User: The target is a calponin-homology (CH) domain-containing protein from Protostomia, possibly just one domain of it: MDWWPVLNHFSVGSLLNWIHAKIPDLPINNFTNDWTTGKAVGALVDACAPGLCPDWELWDPKDAVQNASEAMGLADDWLNVRQLIKPEELVNPNVDEQSMMTYLSQYPNSKLKSGAPLRPKTNPNR

The starting design is a 90-residue minibinder: DIKEKIKKIAEENGVELTEEMFEDARKELKKHKPSAEQLYSLVSIAILSMGDYGIDEFYEELKEEGFSDEEIKLLLFLYFIIMYLKYKNQ

Modelled complex:
């Protein structure tokens, strides 16, 4: 039996379901086009450790590489989520889907390190 | 020993180990050539929907017991096949 397609099928479905449960306010339905602003990965980082990436909602979608770089760096420093792809790749709609899935699949097992710089959200109406 | 390590997992989950499972797992690993960490991440997420909670401890045991990367990858893939077969039989 060809088991890799079975592994991939269950990995895709389980990961999307888990992401939706973590960031339910964002319409995430894929591992490519729905990540291109870098804000979704910021949201995911903050959902895994509230206060680690609290201002992702305020990020300008035009600053996609900068947004992804900030979020991925925080995840690498404080959640043990290795930067298996570059920020430029994460926000590229043509990114290799398997590479994106492998990167994102680290988040369900992430654990916040002691001493992480947790901050409250900046209120955008102030 | 690889067979002894995975035999316990198969028995605990009511799954019969077959030589075909080993052959299939080795073929997929040779074709796709994942790292042990990549495979752990994919299998961990795949089996969450199947209700598994034991893979983290299994992976840490394999590293502590000094299994090679090639042995760890085979054991992780067999772990996935066992959990899938258990899941499908319910």
């Amino acid at each position: 039996m060809d088991w890799w397609p079975v592994l991939n099928h269950f990995s895709v479905g389980s990961l999307l379901n888990w992401i939706h449960a973590k960031i339910p306010d964002l319409p995430i339905n894929n591992f490519t086009n729905d990540w291109t602003t870098g804000k979704a990965v910021g949201a995911l980082v903050d959902a895994c450790a509230p206060g680690l990436c609290p201002d992702w909602e305020l990020w300008d979608p035009k600053d996609a590489v900068q947004n992804a770089s900030e979020a991925m760096g925080l995840a690498d420093d404080w959640l043990n989520v290795r930067q298996l792809i570059k920020p430029e790749e994460l926000v590229n709609p043509n990114v290799d889907e398997q590479s994106m899935m492998t990167y994102l699949s680290q988040y369900p097992n992430s654990k916040l390190k002691s001493g992480a710089p947790l901050r409250p959200k900046t209120n955008p109406n102030r | 020993d690889i067979k002894e390590k995975i035999k316990k997992i198969a028995e605990e989950n009511g799954v019969e180990l077959t030589e075909e499972m080993f052959e299939d797992a080795r073929k997929e690993l040779k074709k796709h050539k994942p790292s042990a960490e990549q495979l752990y991440s994919l299998v961990s997420i795949a089996i969450l929907s199947m209700g598994d909670y034991g893979i983290d401890e299994f992976y840490e045991e394999l590293k502590e017991e000094g299994f090679s990367d090639e042995e760890i990858k085979l054991l992780l893939f067999l772990y996935f096949i066992i959990m899938y077969l258990k899941y499908k039989n319910q």

Where do they meet?

Reply: The binder's second, third and fifth helices surround the target's N-terminal stretch, mainly Trp3, Trp4, Val6, Leu7, Phe10, Ser11 and Ser14. The third also reaches target Thr102 and Ser105. All structures and outcomes here are computed by a structure prediction model, so real binding may differ.

User: Take the starting design as the reference. Binder Leu42 packs on target Trp4 and Leu7, and its backbone hydrogen-bonds to Ser11. What does Leu42Gln do?

Reply: Predicted binding is essentially unchanged, so the reference stays. Glutamine keeps Leu7, leaves Trp4 and hydrogen-bonds to Asn8 and Ser11, while binder Leu39 picks up Trp4. The polar contacts probably offset the lost packing.

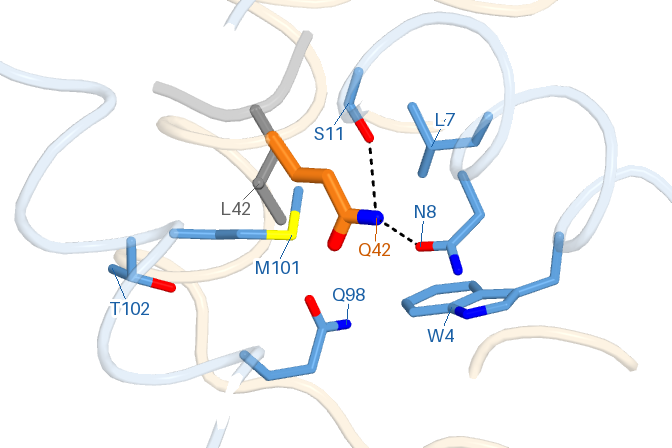
Leu42Gln near Trp4, Leu7, Asn8 and Ser11, with the old side chain gray, the new one orange and target residues blue. The close-ups each come from a single predicted structure, whose polar contacts are dashed; the description keeps to bonds found in a majority of the models.

User: What about Leu42Tyr with Met50Phe, where the methionine rests on target Phe10?

Reply: Predicted binding is about the same. Both rings keep the old partners, so their extra bulk seems to fit without adding anything.

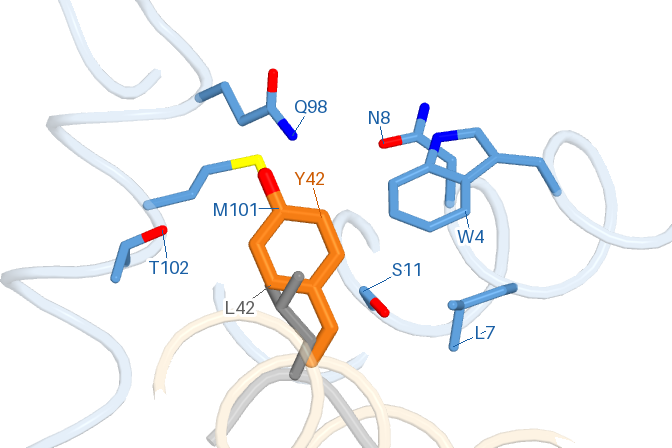
Leu42Tyr beside target Trp4, Leu7 and Ser11.

User: Binder Ile45 touches target Ser11, Ser14, Leu15, Ser105 and Pro108, while Leu62 has no steady partner. How do Ile45Leu and Leu62Ile fare together?

Reply: Predicted binding is improved, and this mutant becomes the reference. Leu45 packs on Ser11, Leu15 and Ser105 and keeps the backbone hydrogen bond to Ser14. Ile62 stays off the interface. Contacts are lost overall, so they don't explain the gain. Leucine may suit the helix better than beta-branched isoleucine, but neither mutation is isolated.

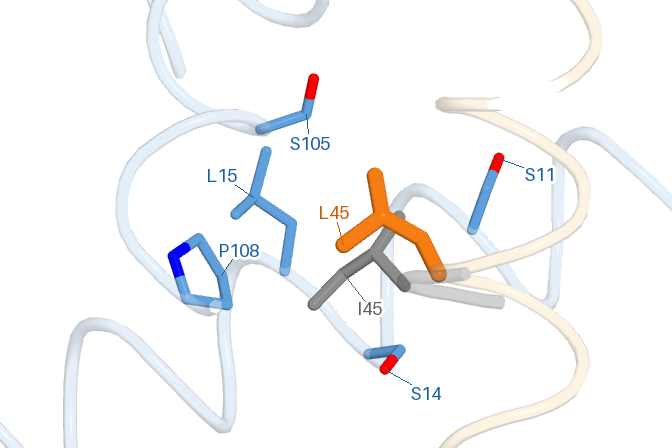
Ile45Leu among target Ser11, Ser14, Leu15, Ser105 and Pro108.

User: Binder Val43 now only grazes target Leu7. What happens with Val43Met?

Reply: It reduces predicted binding, although methionine packs on Leu7 and binder Gln38 regains a contact with target Thr102. The longer, more flexible chain may cost more to accommodate than it returns.

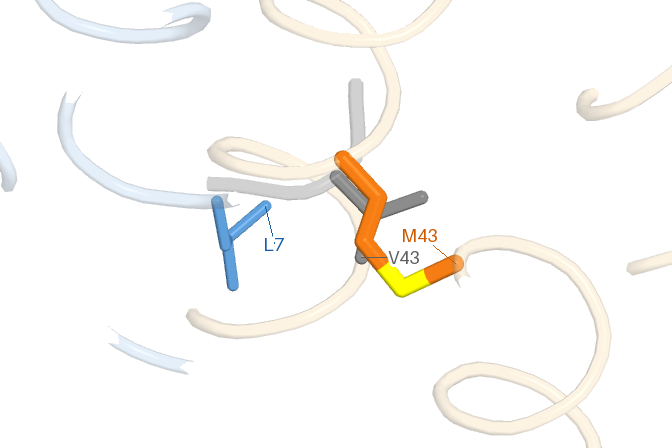
Val43Met next to target Leu7.

User: And Leu42Gln on this reference, where the leucine still touches target Trp4 and Leu7?

Reply: Predicted binding hardly moves. Glutamine hydrogen-bonds to Asn8, Ser11 and Gln98, and binder Leu39 again covers Trp4. This spot apparently accepts either polar or hydrophobic contacts.

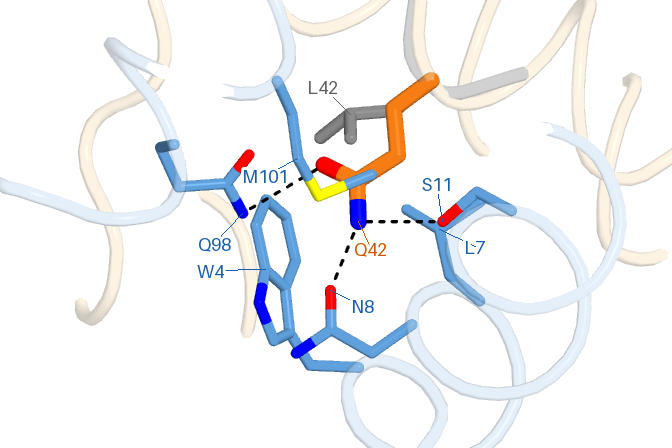
Leu42Gln with target Trp4, Leu7, Asn8, Ser11 and Gln98.

User: Binder Phe77 lies against target Trp3, Trp4 and Leu7. What does Phe77Met give?

Reply: Essentially unchanged predicted binding. Methionine keeps Trp3 and Leu7, while binder Leu39 meets Trp4 and Val43 packs on Leu7, perhaps compensating for the ring.

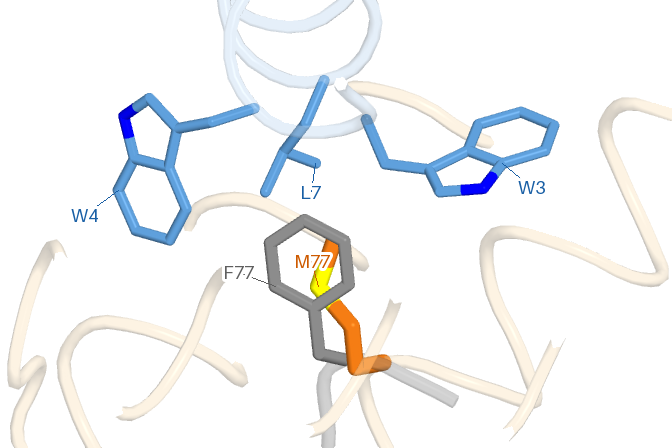
Phe77Met against target Trp3, Trp4 and Leu7.

User: Binder Leu45 sits on target Ser11, Leu15 and Ser105, and Leu48 brushes Ser14. Suppose we pair Leu45Phe with Leu48Phe?

Reply: Predicted binding is greatly reduced. Phe45 loses Ser105 and reaches Ser14, Trp18 and Pro108, while Phe48 still only brushes Ser14. A ring may be too bulky between the target's helices, though either mutation could be responsible.

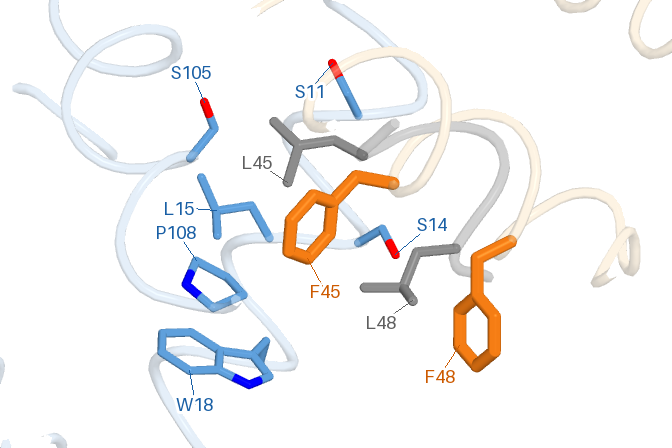
Leu45Phe and Leu48Phe near target Ser14, Leu15, Trp18 and Ser105.

User: Consider Glu20Tyr, Asp24Arg, Ala46Leu and Met50Ile together. On the target, Glu20 grazes Met1, Asp24 packs on and hydrogen-bonds to Met1 and Trp3, Ala46 touches Phe10 and Ser11, and Met50 touches Phe10.

Reply: This combination reduces predicted binding. Arg24 forms a salt bridge with target Asp2 but loses the hydrogen bonds, and Tyr20 still only grazes Met1. Leu46 packs on Leu7 and Phe10, while Ile50 loses its hold on Phe10. The missing bonds or crowding near Phe10 could each contribute.

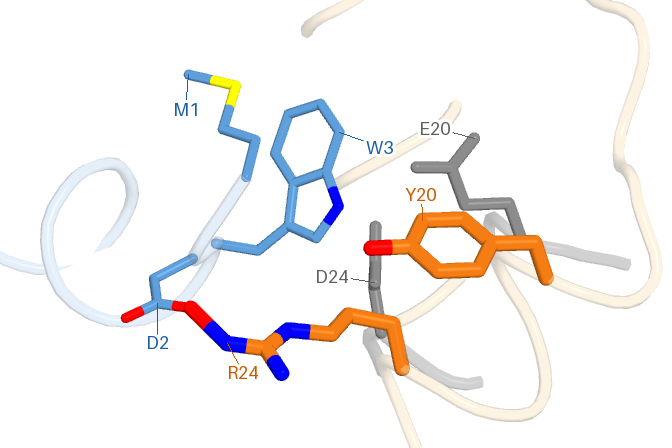
Asp24Arg and Glu20Tyr beside target Met1, Asp2 and Trp3.

User: Binder Tyr84 covers target Trp3, Val6 and Phe10. How about Tyr84Arg?

Reply: Predicted binding stays roughly level. Arginine keeps all three partners, probably through its long hydrocarbon stem. Binder Lys27 gains a salt bridge to target Asp2, while binder Tyr87 leaves Phe10.

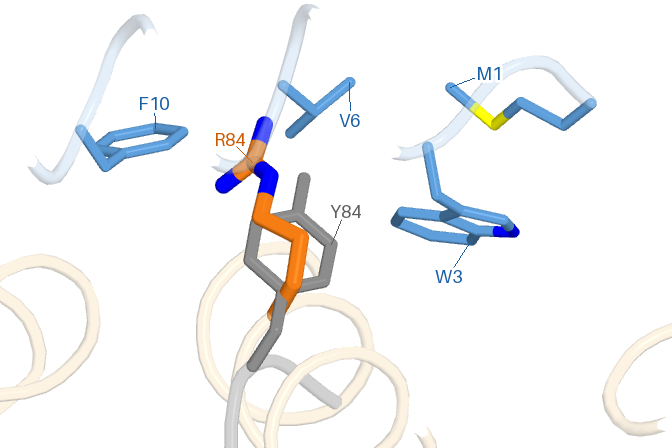
Tyr84Arg over target Trp3, Val6 and Phe10.

User: What about Leu42Gln, Leu48Lys, Met50Ile and Ile81Pro? On the target, Leu42 touches Trp4 and Leu7, Leu48 skims Ser14, Met50 touches Phe10 and Ile81 touches Trp3.

Reply: Together they improve predicted binding, and all four enter the reference. Gln42 hydrogen-bonds to Asn8 and Ser11, Ile50 and Pro81 keep the old partners, and Lys48 has no steady contact. Binder Asp24 shifts its backbone hydrogen bond from target Met1 to Trp3. Leu42Gln alone makes no clear difference, so the gain probably involves the others, but none can be singled out.

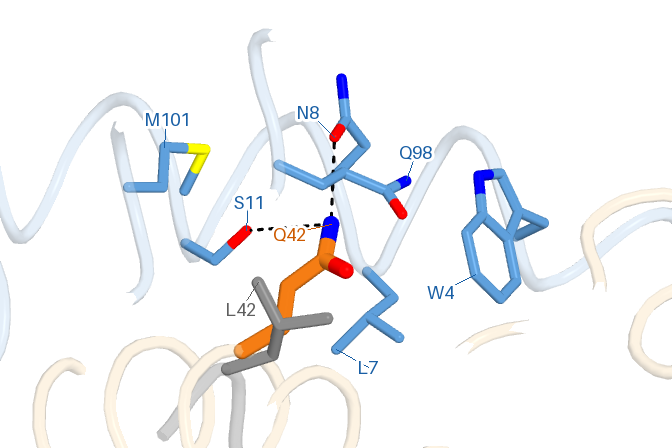
Leu42Gln facing target Leu7, Asn8, Ser11 and Gln98.

User: Then take Gln42Lys with Phe77Thr. Gln42 bonds to target Asn8 and Ser11, and Phe77 packs on Trp3, Trp4 and Leu7.

Reply: Predicted binding is about unchanged. Lysine packs on Trp4 and Leu7 and hydrogen-bonds to Asn8 and Gln98. Threonine keeps only Trp4, which gains contacts from binder His32 and Leu39. Neighbours seem able to make up for the smaller side chain.

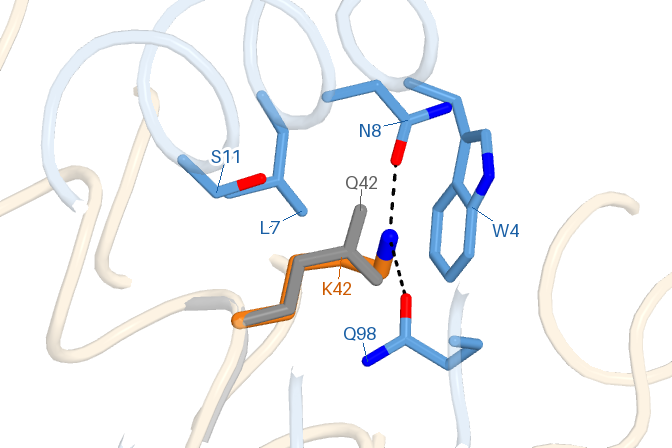
Gln42Lys near target Trp4, Leu7, Asn8 and Gln98.

User: What of Glu20Tyr with Leu45Phe? Glu20 skims target Met1, and Leu45 packs on Ser11, Leu15 and Ser105.

Reply: Predicted binding is sharply reduced, and the binder cannot be placed reliably enough to read its contacts. Both mutants carrying Phe45 fare badly, which casts suspicion on the ring, though Tyr20 also appears in another weakened mutant.

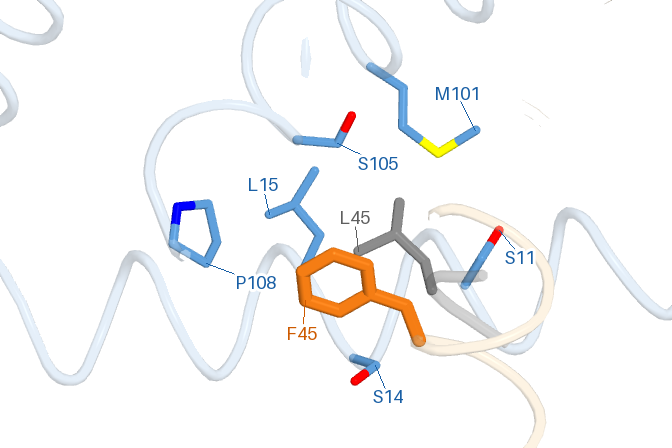
Leu45Phe with target Ser11, Ser14, Leu15 and Ser105.

User: And Leu45Met at that same spot, with Leu85Asn, where the leucine packs on target Trp3?

Reply: The reduction in predicted binding is large. Met45 keeps leucine's partners, but Asn85 hardly reaches Trp3. Lost hydrophobic cover on that tryptophan, methionine's flexibility, or both may be the cause.

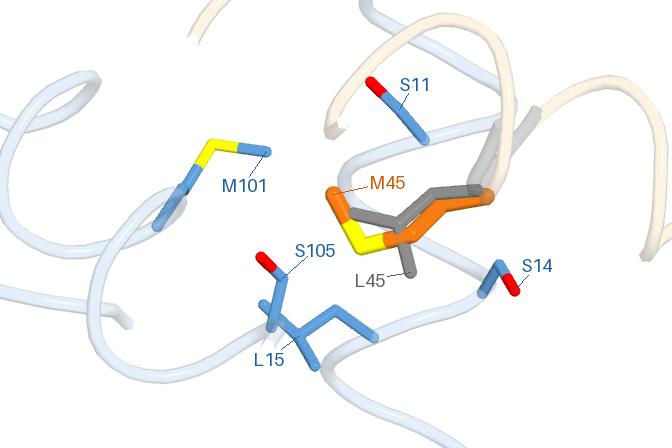
Leu45Met among target Ser11, Leu15 and Ser105.

User: Binder Ser41 packs on target Thr102 and hydrogen-bonds to Ser105. What does Ser41Ala do?

Reply: Predicted binding is improved, making this the new reference. Alanine keeps Thr102 and gives up the hydrogen bond. That bond may barely repay the cost of stripping water from a hydroxyl, and alanine also favors a helix.

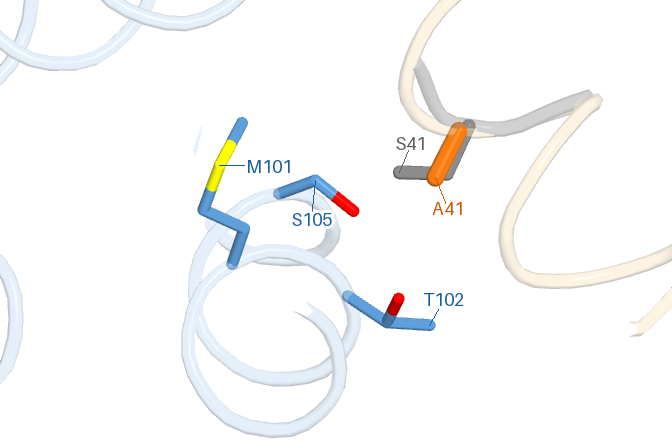
Ser41Ala beside target Met101, Thr102 and Ser105.

User: Binder Glu57 has no steady partner, and Phe80 packs on target Trp3, Val6 and Leu7. How does Glu57Pro with Phe80Leu fare?

Reply: Predicted binding is reduced. Pro57 stays off the interface and Leu80 keeps all three partners, but binder Asp24 and Leu85 lose their contacts with Trp3. Leucine may fill the space less well, or proline may disturb its helix.

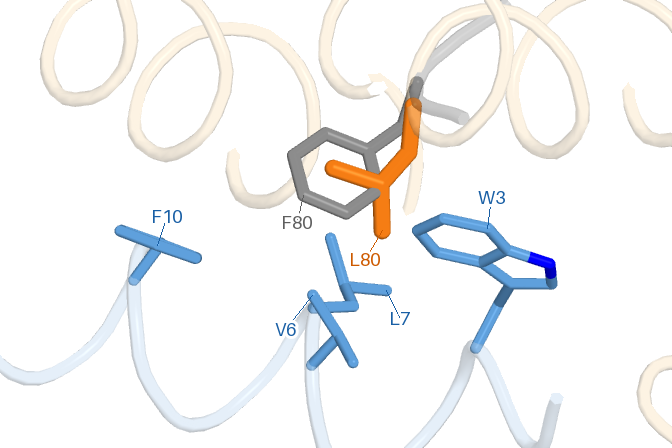
Phe80Leu against target Trp3, Val6, Leu7 and Phe10.

User: And Phe80Leu alone, replacing that same ring?

Reply: Here predicted binding is greatly reduced. Leu80 keeps target Trp3 and Leu7 but loses Val6, and binder Asp24 again loses its bond to Trp3. The broad ring probably seats this hydrophobic patch better. The contacts don't settle why the double mutant suffers less.

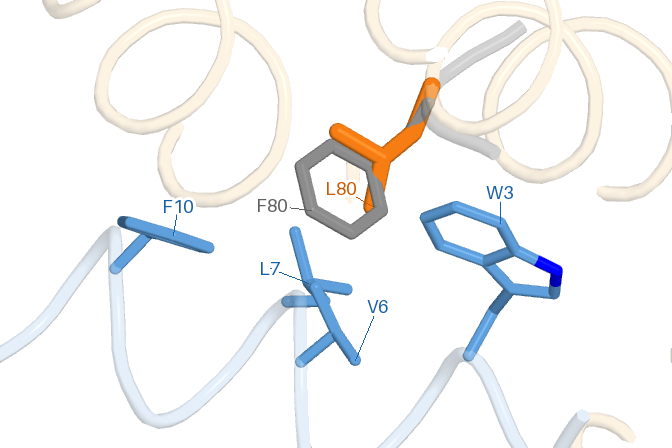
Phe80Leu alone, with target Trp3, Val6, Leu7 and Phe10.

User: Consider Asp24Glu, Leu39Gln, Phe77Met and Pro81Ser. On the target, Asp24 bonds to Trp3's backbone, Leu39 grazes Trp4 and Leu7, Phe77 packs on all three, and Pro81 touches Trp3.

Reply: Predicted binding is much reduced. Glu24 trades its bond for packing on Met1, Gln39 loses contact, Met77 leaves Trp4, and Ser81 stays on Trp3. Possibly a polar residue at 39 cannot cover Trp4 as leucine does with Phe77Met alone, but the four effects are entangled.

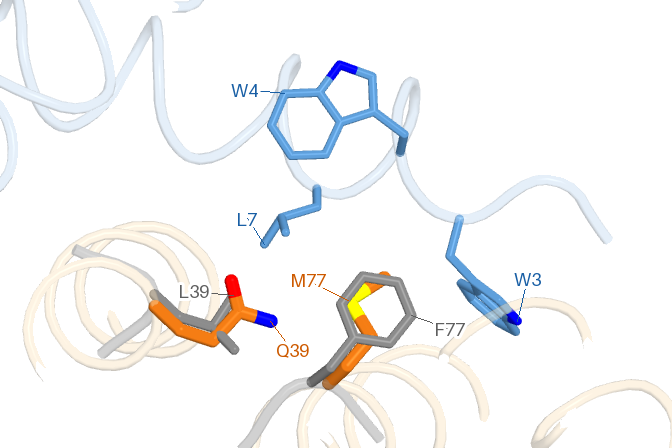
Phe77Met and Leu39Gln near target Trp3, Trp4 and Leu7, with the old binder laid onto the new pose.

User: What about Leu39Ile with Leu45Val? Leu39 skims target Trp4 and Leu7, while Leu45 packs on Ser11, Leu15 and Ser105.

Reply: They reduce predicted binding substantially. Ile39 packs on Trp4, and Val45 keeps leucine's partners and adds Ser14, but binder Tyr84 leaves target Phe10. Two beta-branched residues may fit this helix poorly, or valine may be too short.

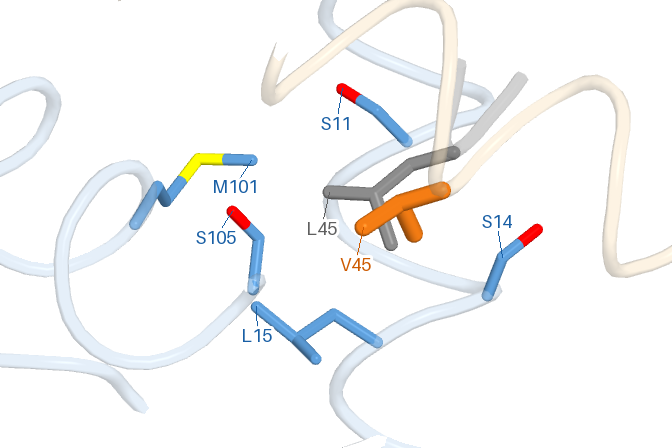
Leu45Val among target Ser11, Ser14, Leu15 and Ser105.

User: Binder Lys7 and Glu70 have no steady contact with the target. What do Lys7Arg and Glu70Asp give?

Reply: Reduced predicted binding, although both remain off the interface. Binder Asp24 loses its bond to target Trp3, but the contacts offer no direct link to either mutation.

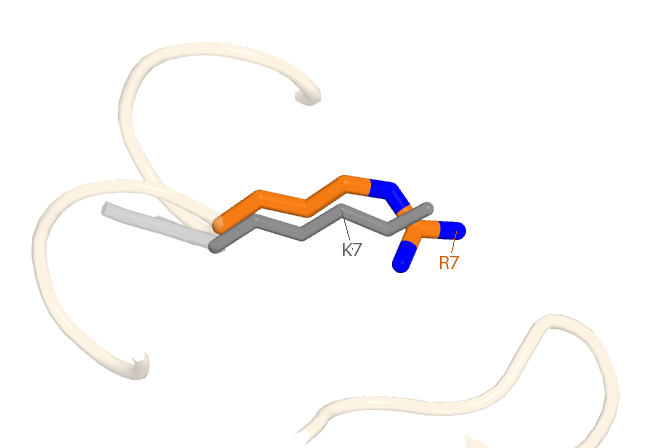
Lys7Arg, with no target residue close enough to be drawn.

User: Which design is best overall?

Reply: The reference carrying Ser41Ala, Leu42Gln, Ile45Leu, Leu48Lys, Met50Ile, Leu62Ile and Ile81Pro. Its predicted binding is greatly improved over the start, and its modelled interface is confident.

Its sequence is: DIKEKIKKIAEENGVELTEEMFEDARKELKKHKPSAEQLYAQVSLAIKSIGDYGIDEFYEEIKEEGFSDEEIKLLLFLYFPIMYLKYKNQ

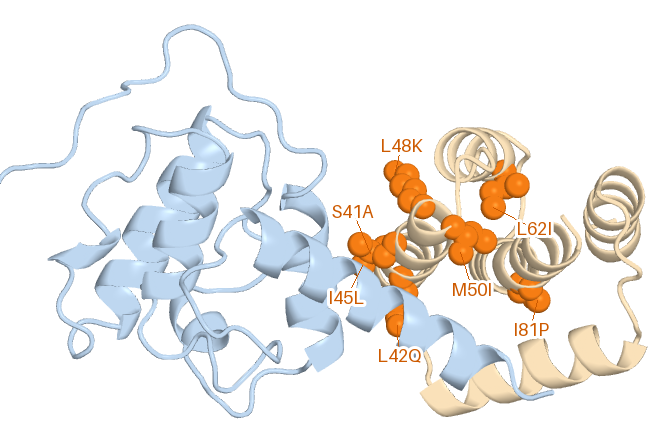
The whole final complex, target pale blue and binder pale orange, with side chains that differ from the start as orange spheres.

User: What does this target want from a binder?

Reply: The predictions favor hydrophobic cover over target Trp3, Trp4, Val6, Leu7 and Phe10, supplied by binder positions 46, 50, 77, 80, 81, 84 and 85. Phenylalanine at 80 and alanine at 41, against target Thr102, have the clearest support, each from a single mutation. Leucine is favored at 45, between target Leu15 and Ser105, although every change there comes with another.

Position 42, facing target Leu7, Asn8 and Ser11, accepts hydrophobic or hydrogen-bonding side chains, and 77 and 84 need not be aromatic. The predictions argue against leucine at 80 and methionine at 43. More tentatively, they argue against phenylalanine, methionine or valine at 45, polar residues at 39 or 85, and replacing Asp24. Additional contacts alone do not reliably improve predicted binding.